Fitting a nanobody to a helical surface of an HPt domain

A binder that covers a surface of mixed chemistry has to bury its hydrophobic groups while leaving its charges with water or a suitable partner. The target here, an HPt domain-containing protein from Nitrososphaerota, poses that problem with helices bearing leucines and aromatic rings beside loops rich in aspartate. All structures and effects on binding below are computed, judged from how a predicted interface is rated rather than from measurement.

The target sequence: MGKGILNFMNSLLAGKFAEAERSLERMEKKSKTPEERRVIHALRGLLNAYQLDDRDSLIYRIFMDADPQENAREVLKALELHLKQLDKGSDGYFEAWSFILKNIKSLPIPHRLRAENQEEAS

The starting nanobody: QVQLAETGGGLVQPGGARTLSCAASESISRFLVIGWYRQAPGKPRELVAEIFMGGFISYGDSLKGRFTISRDNAANTVNLQMNNLAPEDTALYYCNAIELLPRHRRNYWGQGTQVTVSS

Predicted structure:
Amino acid sequence: MGKGILNFMNSLLAGKFAEAERSLERMEKKSKTPEERRVIHALRGLLNAYQLDDRDSLIYRIFMDADPQENAREVLKALELHLKQLDKGSDGYFEAWSFILKNIKSLPIPHRLRAENQEEAS
Amino acid sequence: QVQLAETGGGLVQPGGARTLSCAASESISRFLVIGWYRQAPGKPRELVAEIFMGGFISYGDSLKGRFTISRDNAANTVNLQMNNLAPEDTALYYCNAIELLPRHRRNYWGQGTQVTVSS
């Protein structure tokens, strides 16, 4: 699951939506448990938000400030606090988000933000 | 400063249905989680349903199957469809949202809307 998540995120943030969709479909075909299917649900939400260019979504907001690693740490901490306050256990959906947030440094900057930076420099 | 406004409460007969709506003054995509809580007289406030970032839905333990939460990003609303209502569903229903700004967590509550299921 972890390598699949990173492959999906790399394709998504590069703007290769067809490749990201195929990666997600392959992961879905290999999924065997409800937990794994909840991981797929999280990734499909990310695909939808990024395809629609939803600049208010957390994936954009993490990268729009100066320190994506610190922003990701703060989001993870808030999520964990909320789940603890509701006495909810671990879940595939939240494990997927936790994995992505912990690996934010190894992910590319979203392709649309890279393009905007190039236009501002011109 | 986010404002949450609930509508759709009122008196309903047992077995009836009702849809509550929460309108947010900001884009609901920016919330970590947005959803519905309820508080019956003399009871603690409890989770009814919530939607996390990316669309994951979680329901309170005893409410799954009768209640359905959905969101409409274009209308900036979160809706709670309640079916087969019973007197024990009588409560003040609150919209709640948790917003993450960089370096800050904000927790917002609506004023609540009353749902009363008569016998």

Numbering runs sequentially along each chain and follows no antibody scheme. Mutations are always in the binder, and each design is built on the current lead, initially the starting nanobody.

The first design changes arginine 30 to glycine, glycine 55 to leucine and leucine 101 to tyrosine, one in each binding loop, CDR1 to CDR3. Arg30 rests on target Asp56 and makes a backbone hydrogen bond to target Arg61, Gly55 makes one to target His41, and Leu101 grazes Arg61. Predicted affinity decreases. No reliable pose emerges, so the loss cannot be traced to one mutation.

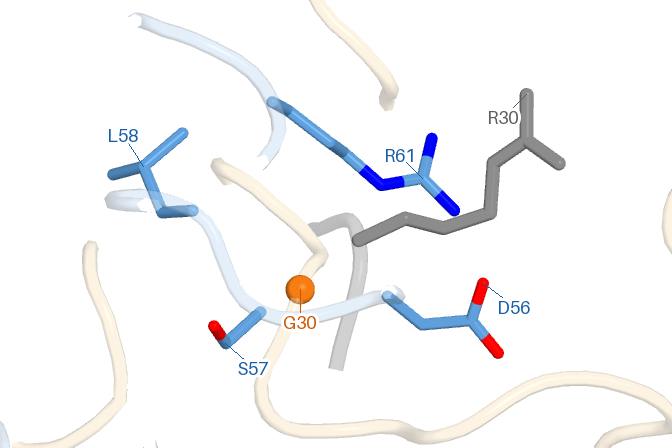
Arginine 30 to glycine, with the old side chain gray, the new residue orange, and target Asp56 and Arg61 blue. Each close-up shows one of several predicted models, with close polar atoms joined by dashes; the discussion ignores those that don't recur across predictions.

Next come isoleucine 98 to leucine and proline 102 to serine, in CDR3. Ile98 lies against target His82, and Pro102 against target Asp65. Predicted affinity decreases, and the binder's placement is uncertain. Altered branching or a looser loop could be responsible.

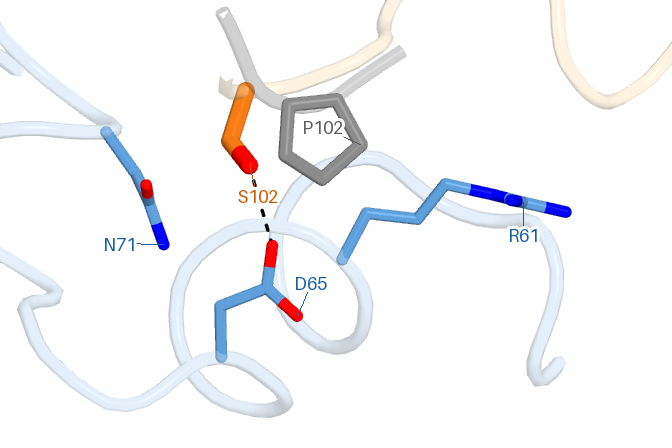
Proline 102 to serine, near target Arg61, Asp65 and Asn71.

The third design changes serine 29 to lysine in CDR1 and asparagine 107 to threonine in CDR3. Ser29 hydrogen-bonds to target Asp54 and touches Asp56, while Asn107 has no steady partner. Predicted affinity increases, making this the current lead. Lys29 forms a salt bridge with Asp54 and still touches Asp56. Since Thr107 also lacks a steady contact, charge pairing with the acidic loop is the likelier explanation, though it is not tested alone and CDR3 contacts also rearrange.

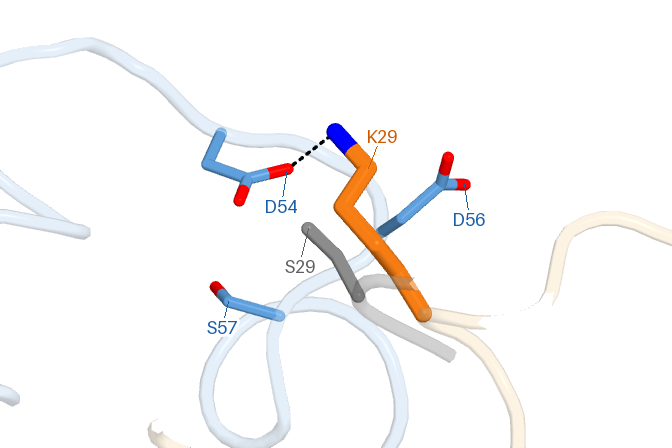
Serine 29 to lysine, beside target Asp54, Asp56 and Ser57.

The fourth combines leucine 32 to threonine in CDR1 with glutamate 50 to asparagine and methionine 53 to valine in CDR2. Leu32 touches target Ala78 and Leu79, and Glu50 hydrogen-bonds to target His82. Met53 nestles against target Leu58 and Trp97, its backbone bonding to Tyr93. Predicted affinity decreases sharply, with no dependable pose. All three side chains get shorter, which may leave gaps.

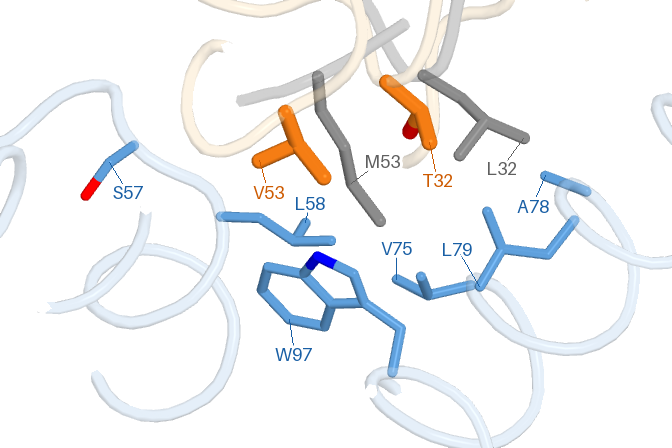
Methionine 53 to valine and leucine 32 to threonine, with target Leu58, Ala78, Leu79 and Trp97.

Now consider phenylalanine 52 to arginine, in CDR2, with isoleucine 98 to tyrosine. Both old residues contact target His82, and Phe52 also meets target Phe94. The result is a large decrease in predicted affinity. Without a trustworthy structure, we can only suspect a buried charge at 52 or crowding at 98.

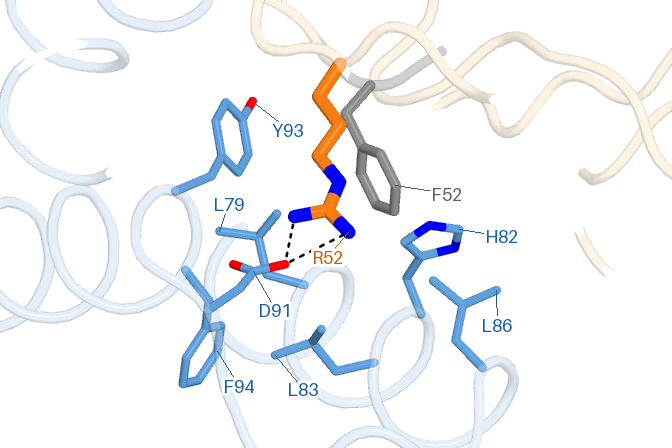
Phenylalanine 52 to arginine, among target Leu79, His82, Leu83 and Phe94.

The sixth design pairs arginine 30 to tyrosine with glutamate 50 to lysine. Arg30 lies against target Arg61 despite their like charges and bonds to it through the backbone, while Glu50 bonds to target His82. Predicted affinity decreases steeply. The pose is unresolved, and either the new ring or the charge reversal might be the cause.

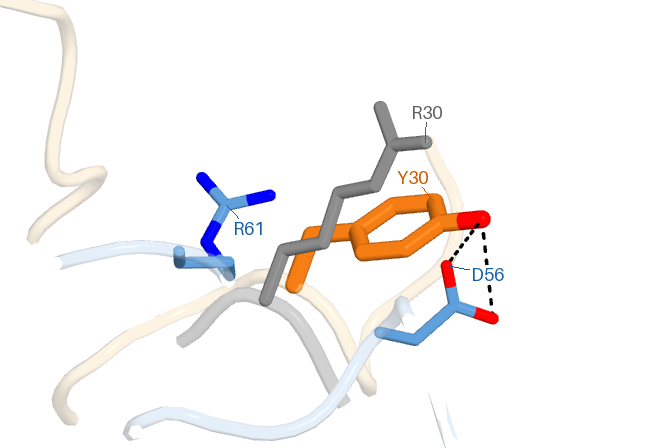
Arginine 30 to tyrosine, beside target Asp56 and Arg61.

The seventh makes arginine 30 to tyrosine alone, replacing the same neighbor of target Arg61. Predicted affinity again decreases greatly, without a settled pose. This mutation is therefore damaging by itself, even though it removes an apparent repulsion. Perhaps arginine's flexibility and charge suit the nearby acidic loop.

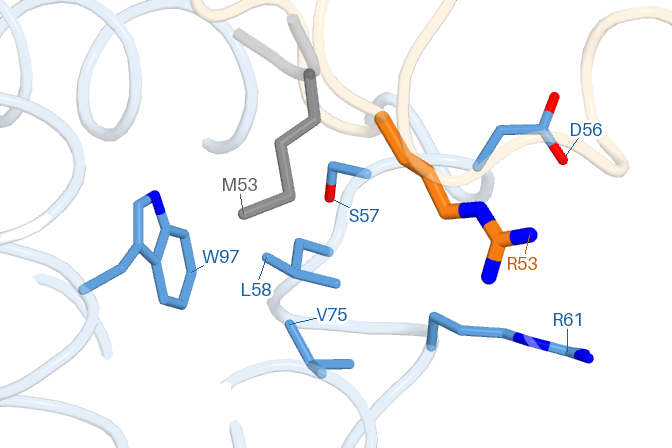
Methionine 53 to arginine, near target Leu58, Val75 and Trp97.



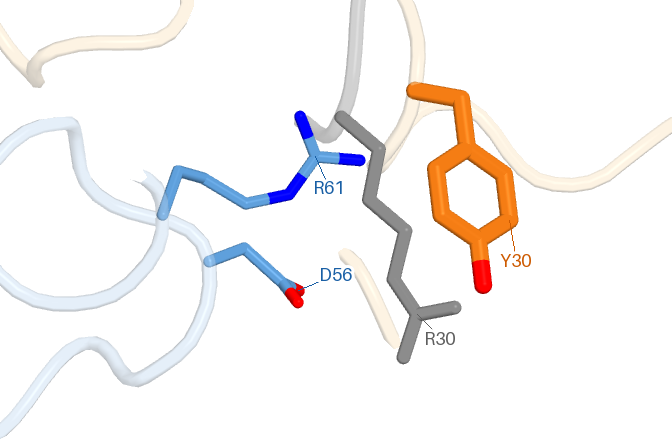
Arginine 30 to tyrosine, with target Asp56 and Arg61.

A correction to that order is needed: the lone tyrosine mutation is the eighth design. The seventh, made just before it on the same current lead, changes methionine 53 to arginine and, in CDR3, leucine 100 to valine. Met53 contacts target Leu58 and Trp97, and Leu100 contacts target Leu58, Arg61 and Val75. Predicted affinity decreases sharply, leaving no reliable pose. Either a charge among hydrophobic groups or lost packing could explain it.

The ninth design changes only methionine 53 to glycine, removing the side chain that meets target Leu58 and Trp97. A large decrease in predicted affinity follows, and the binder cannot be placed with confidence. Glycine could still make a backbone hydrogen bond, so the loss probably reflects missing hydrophobic packing or added loop flexibility.

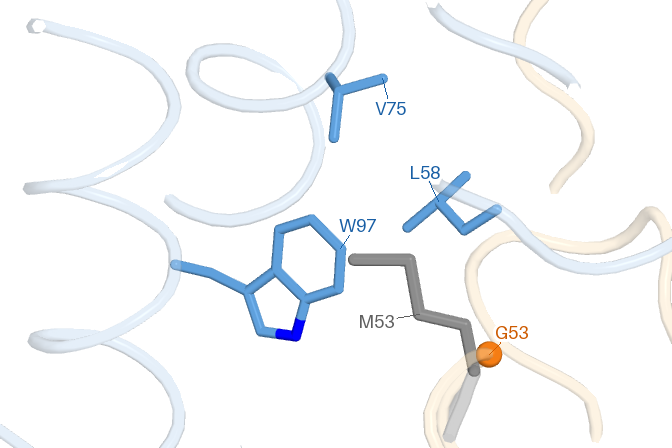
Methionine 53 to glycine, facing target Leu58, Val75 and Trp97.

The tenth takes leucine 100 to valine alone, where the leucine touches target Leu58, Arg61 and Val75. Predicted affinity increases greatly, and this becomes the current lead. Val100 sits on target Glu74, Val75 and Ala78. Binder Lys29 gains a backbone hydrogen bond with target Leu58, although binder Arg106 loses its salt bridge to Glu74. The smaller side chain may let the loops seat better. By inference, Arg53 was the trouble in the seventh design.

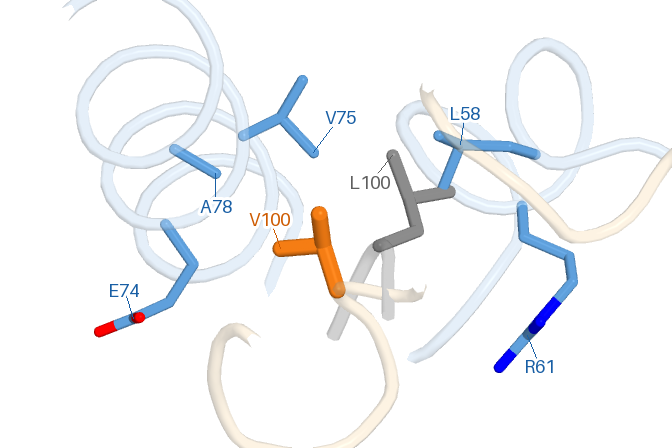
Leucine 100 to valine, near target Glu74, Val75 and Ala78.

Methionine 53 to isoleucine is then paired with valine 100 to isoleucine. Met53 now reaches target Leu58, Ile59 and Trp97, while Val100 rests on the target helix around Val75. Predicted affinity decreases steeply, and no clear pose remains. Both replacements are hydrophobic, which suggests that shape matters at one or both positions.

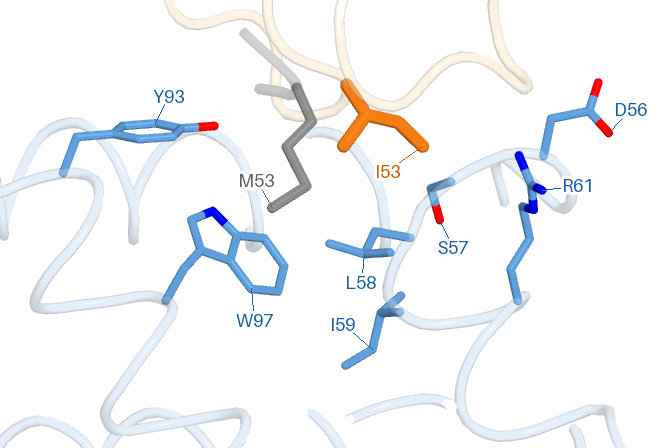
Methionine 53 to isoleucine, with target Leu58, Ile59, Tyr93 and Trp97.

The twelfth design changes leucine 32 to phenylalanine, where the leucine contacts target Leu58, Ala78 and Leu79. Predicted affinity decreases. The ring adds target Val75 and His82 to these partners, but binder Val33 and Ile98 lose His82, and binder Phe52 loses Leu79. The bulkier residue seems to gain contacts at its neighbors' expense.

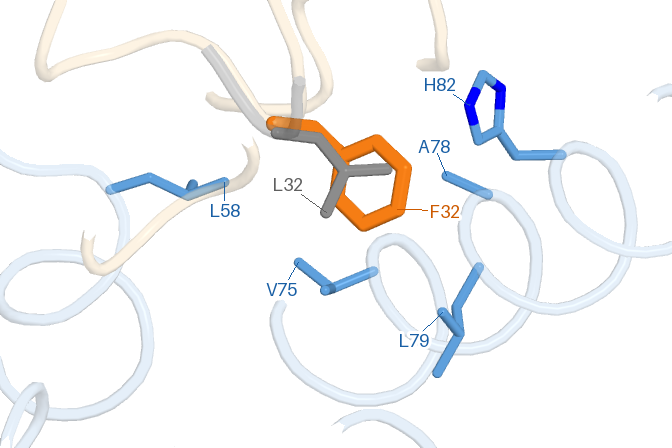
Leucine 32 to phenylalanine, among target Leu58, Val75, Ala78, Leu79 and His82.

Next is arginine 103 to serine, at a CDR3 position that only brushes target Glu74. Predicted affinity is essentially unchanged, and the current lead stays. Serine brushes Glu74 just as lightly, so this side chain probably contributes little here.

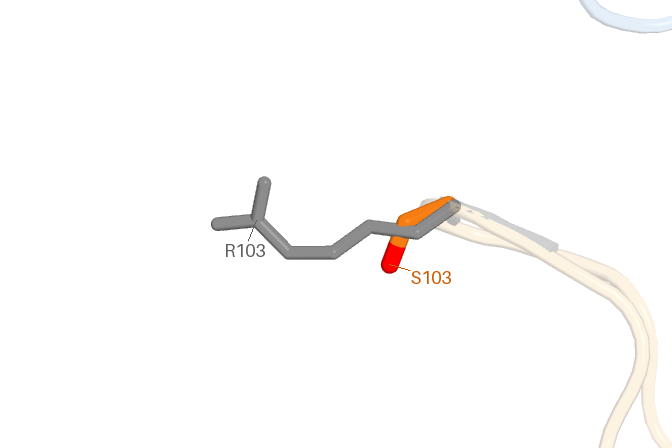
Arginine 103 to serine, with no target residue near enough to draw.

The fourteenth design changes lysine 29 to tyrosine, leucine 101 to phenylalanine and arginine 103 to lysine. Lys29 pairs with target Asp54, Leu101 contacts target Leu58, Arg61, Ile62, Asn71 and Val75, and Arg103 skims target Glu74. Predicted affinity decreases. Tyr29 keeps the backbone bond to Leu58 but has no salt bridge, Phe101 loses Ile62 and a backbone bond to Arg61, and Lys103 has no steady partner. The losses at 29 and 101 are both plausible causes.

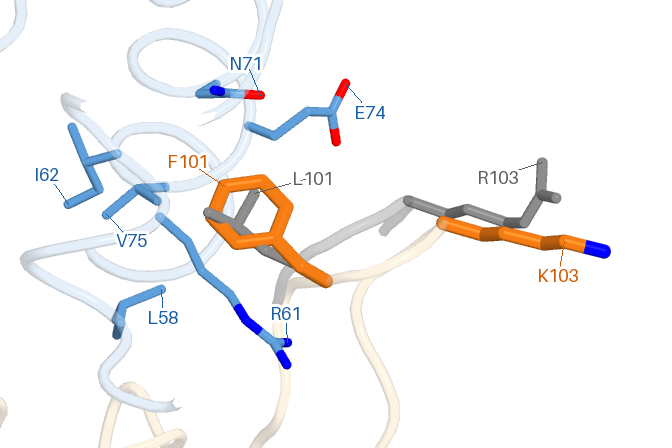
Leucine 101 to phenylalanine and arginine 103 to lysine, near target Arg61, Ile62, Asn71 and Glu74.

Another design combines glycine 54 to alanine, glycine 55 to lysine and leucine 101 to glutamine. Both glycines lightly touch target His41, and Leu101 lies among target Leu58, Ile62 and Val75. There is a large decrease in predicted affinity, with no credible pose. CDR2 may lack room for the added side chains, or glutamine may be too polar for its surroundings.

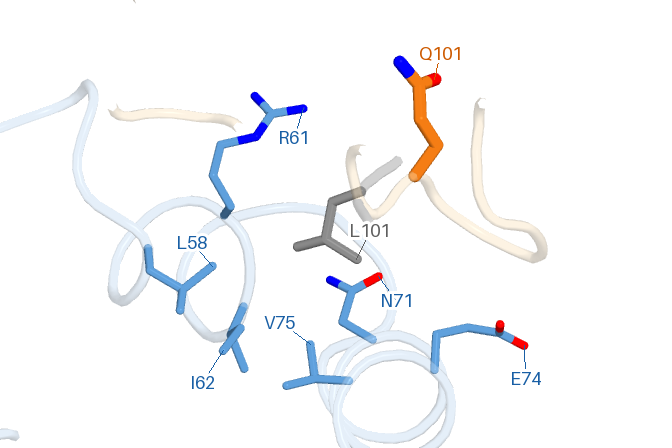
Leucine 101 to glutamine, with target Leu58, Arg61, Ile62 and Val75.

The sixteenth changes leucine 32 to isoleucine, glutamate 50 to phenylalanine and, in CDR3, arginine 105 to leucine. Leu32 touches target Leu58, Ala78 and Leu79, and Glu50 bonds to target His82. Arg105 lies on target Ala78 and Leu81 and bonds to Gln85. Predicted affinity increases, giving a new current lead. The pose shifts, placing Ile32 on target Leu58 and Val75, Phe50 on target Leu86, and Leu105 on target Glu74. Binder Phe52 also gains target Leu83. New hydrophobic packing may outweigh the lost hydrogen bonds, but no single mutation can take the credit.

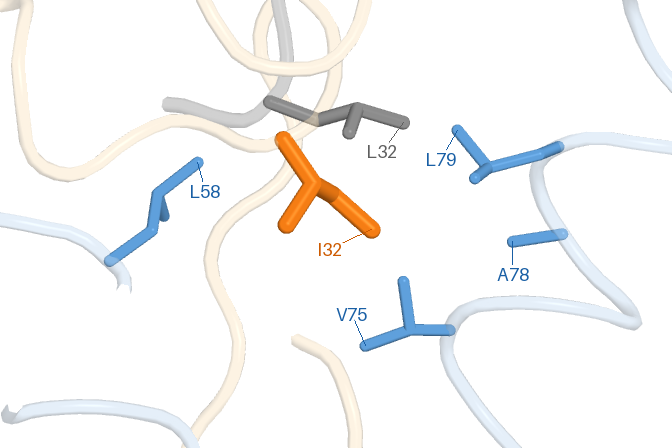
Leucine 32 to isoleucine, near target Leu58, Val75, Ala78 and Leu79.

The seventeenth pairs isoleucine 32 to leucine with methionine 53 to isoleucine. Both old residues contact target Leu58 and Val75, and Met53 also reaches target Leu79 and Trp97. Predicted affinity decreases sharply. Leu32 keeps the same partners, whereas the Ile53 side chain meets only target Ser57 and Leu58, and binder Lys29 loses its salt bridge. Isoleucine's shorter reach is the likely cause, although the pairing prevents certainty.

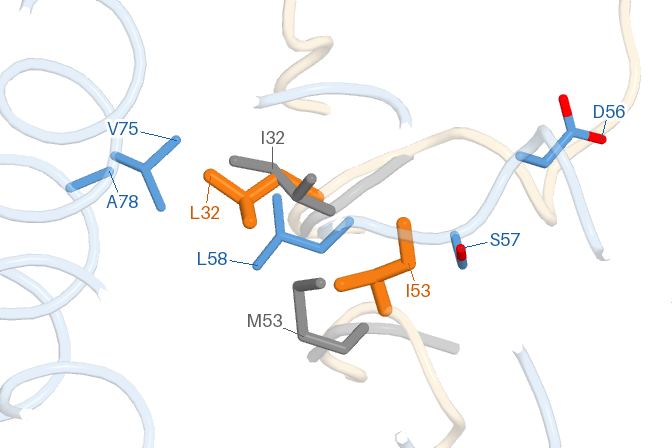
Methionine 53 to isoleucine and isoleucine 32 to leucine, with the old binder laid onto the new pose near target Ser57, Leu58 and Val75.

The best design overall is the sixteenth, with predicted affinity far above the start. It carries Lys29, Ile32, Phe50, Val100, Leu105 and Thr107.

Its sequence: QVQLAETGGGLVQPGGARTLSCAASESIKRFIVIGWYRQAPGKPRELVAFIFMGGFISYGDSLKGRFTISRDNAANTVNLQMNNLAPEDTALYYCNAIEVLPRHLRTYWGQGTQVTVSS

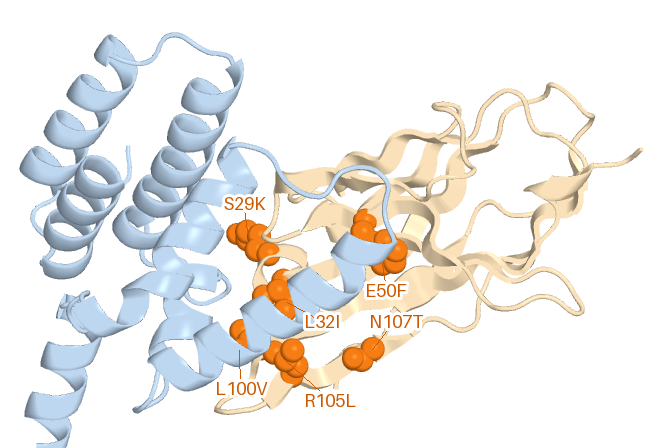
The final complex, with the target pale blue, the binder pale orange, and side chains that differ from the start as orange spheres.

The predictions favor a closely fitted hydrophobic center. Binder position 53 suits a long, flexible, nonpolar side chain that reaches target Trp97, and every design replacing its methionine fares much worse. Compact valine is preferred to leucine at 100, and an aliphatic residue to phenylalanine at 32. In the best model, binder Phe50, Phe52 and Phe56 cover the target surface around Leu83, Leu86 and Phe94.

At the edge, the predictions favor lysine at binder position 29, opposite target Asp54, and keeping arginine at 30, while 103 tolerates serine. They argue against tyrosine at 30 and against removing the side chain at 53. With less certainty, because the mutations come in groups, they also discourage branching at 53, added bulk at 54 and 55, and charged or polar side chains at 52, 53 and 101.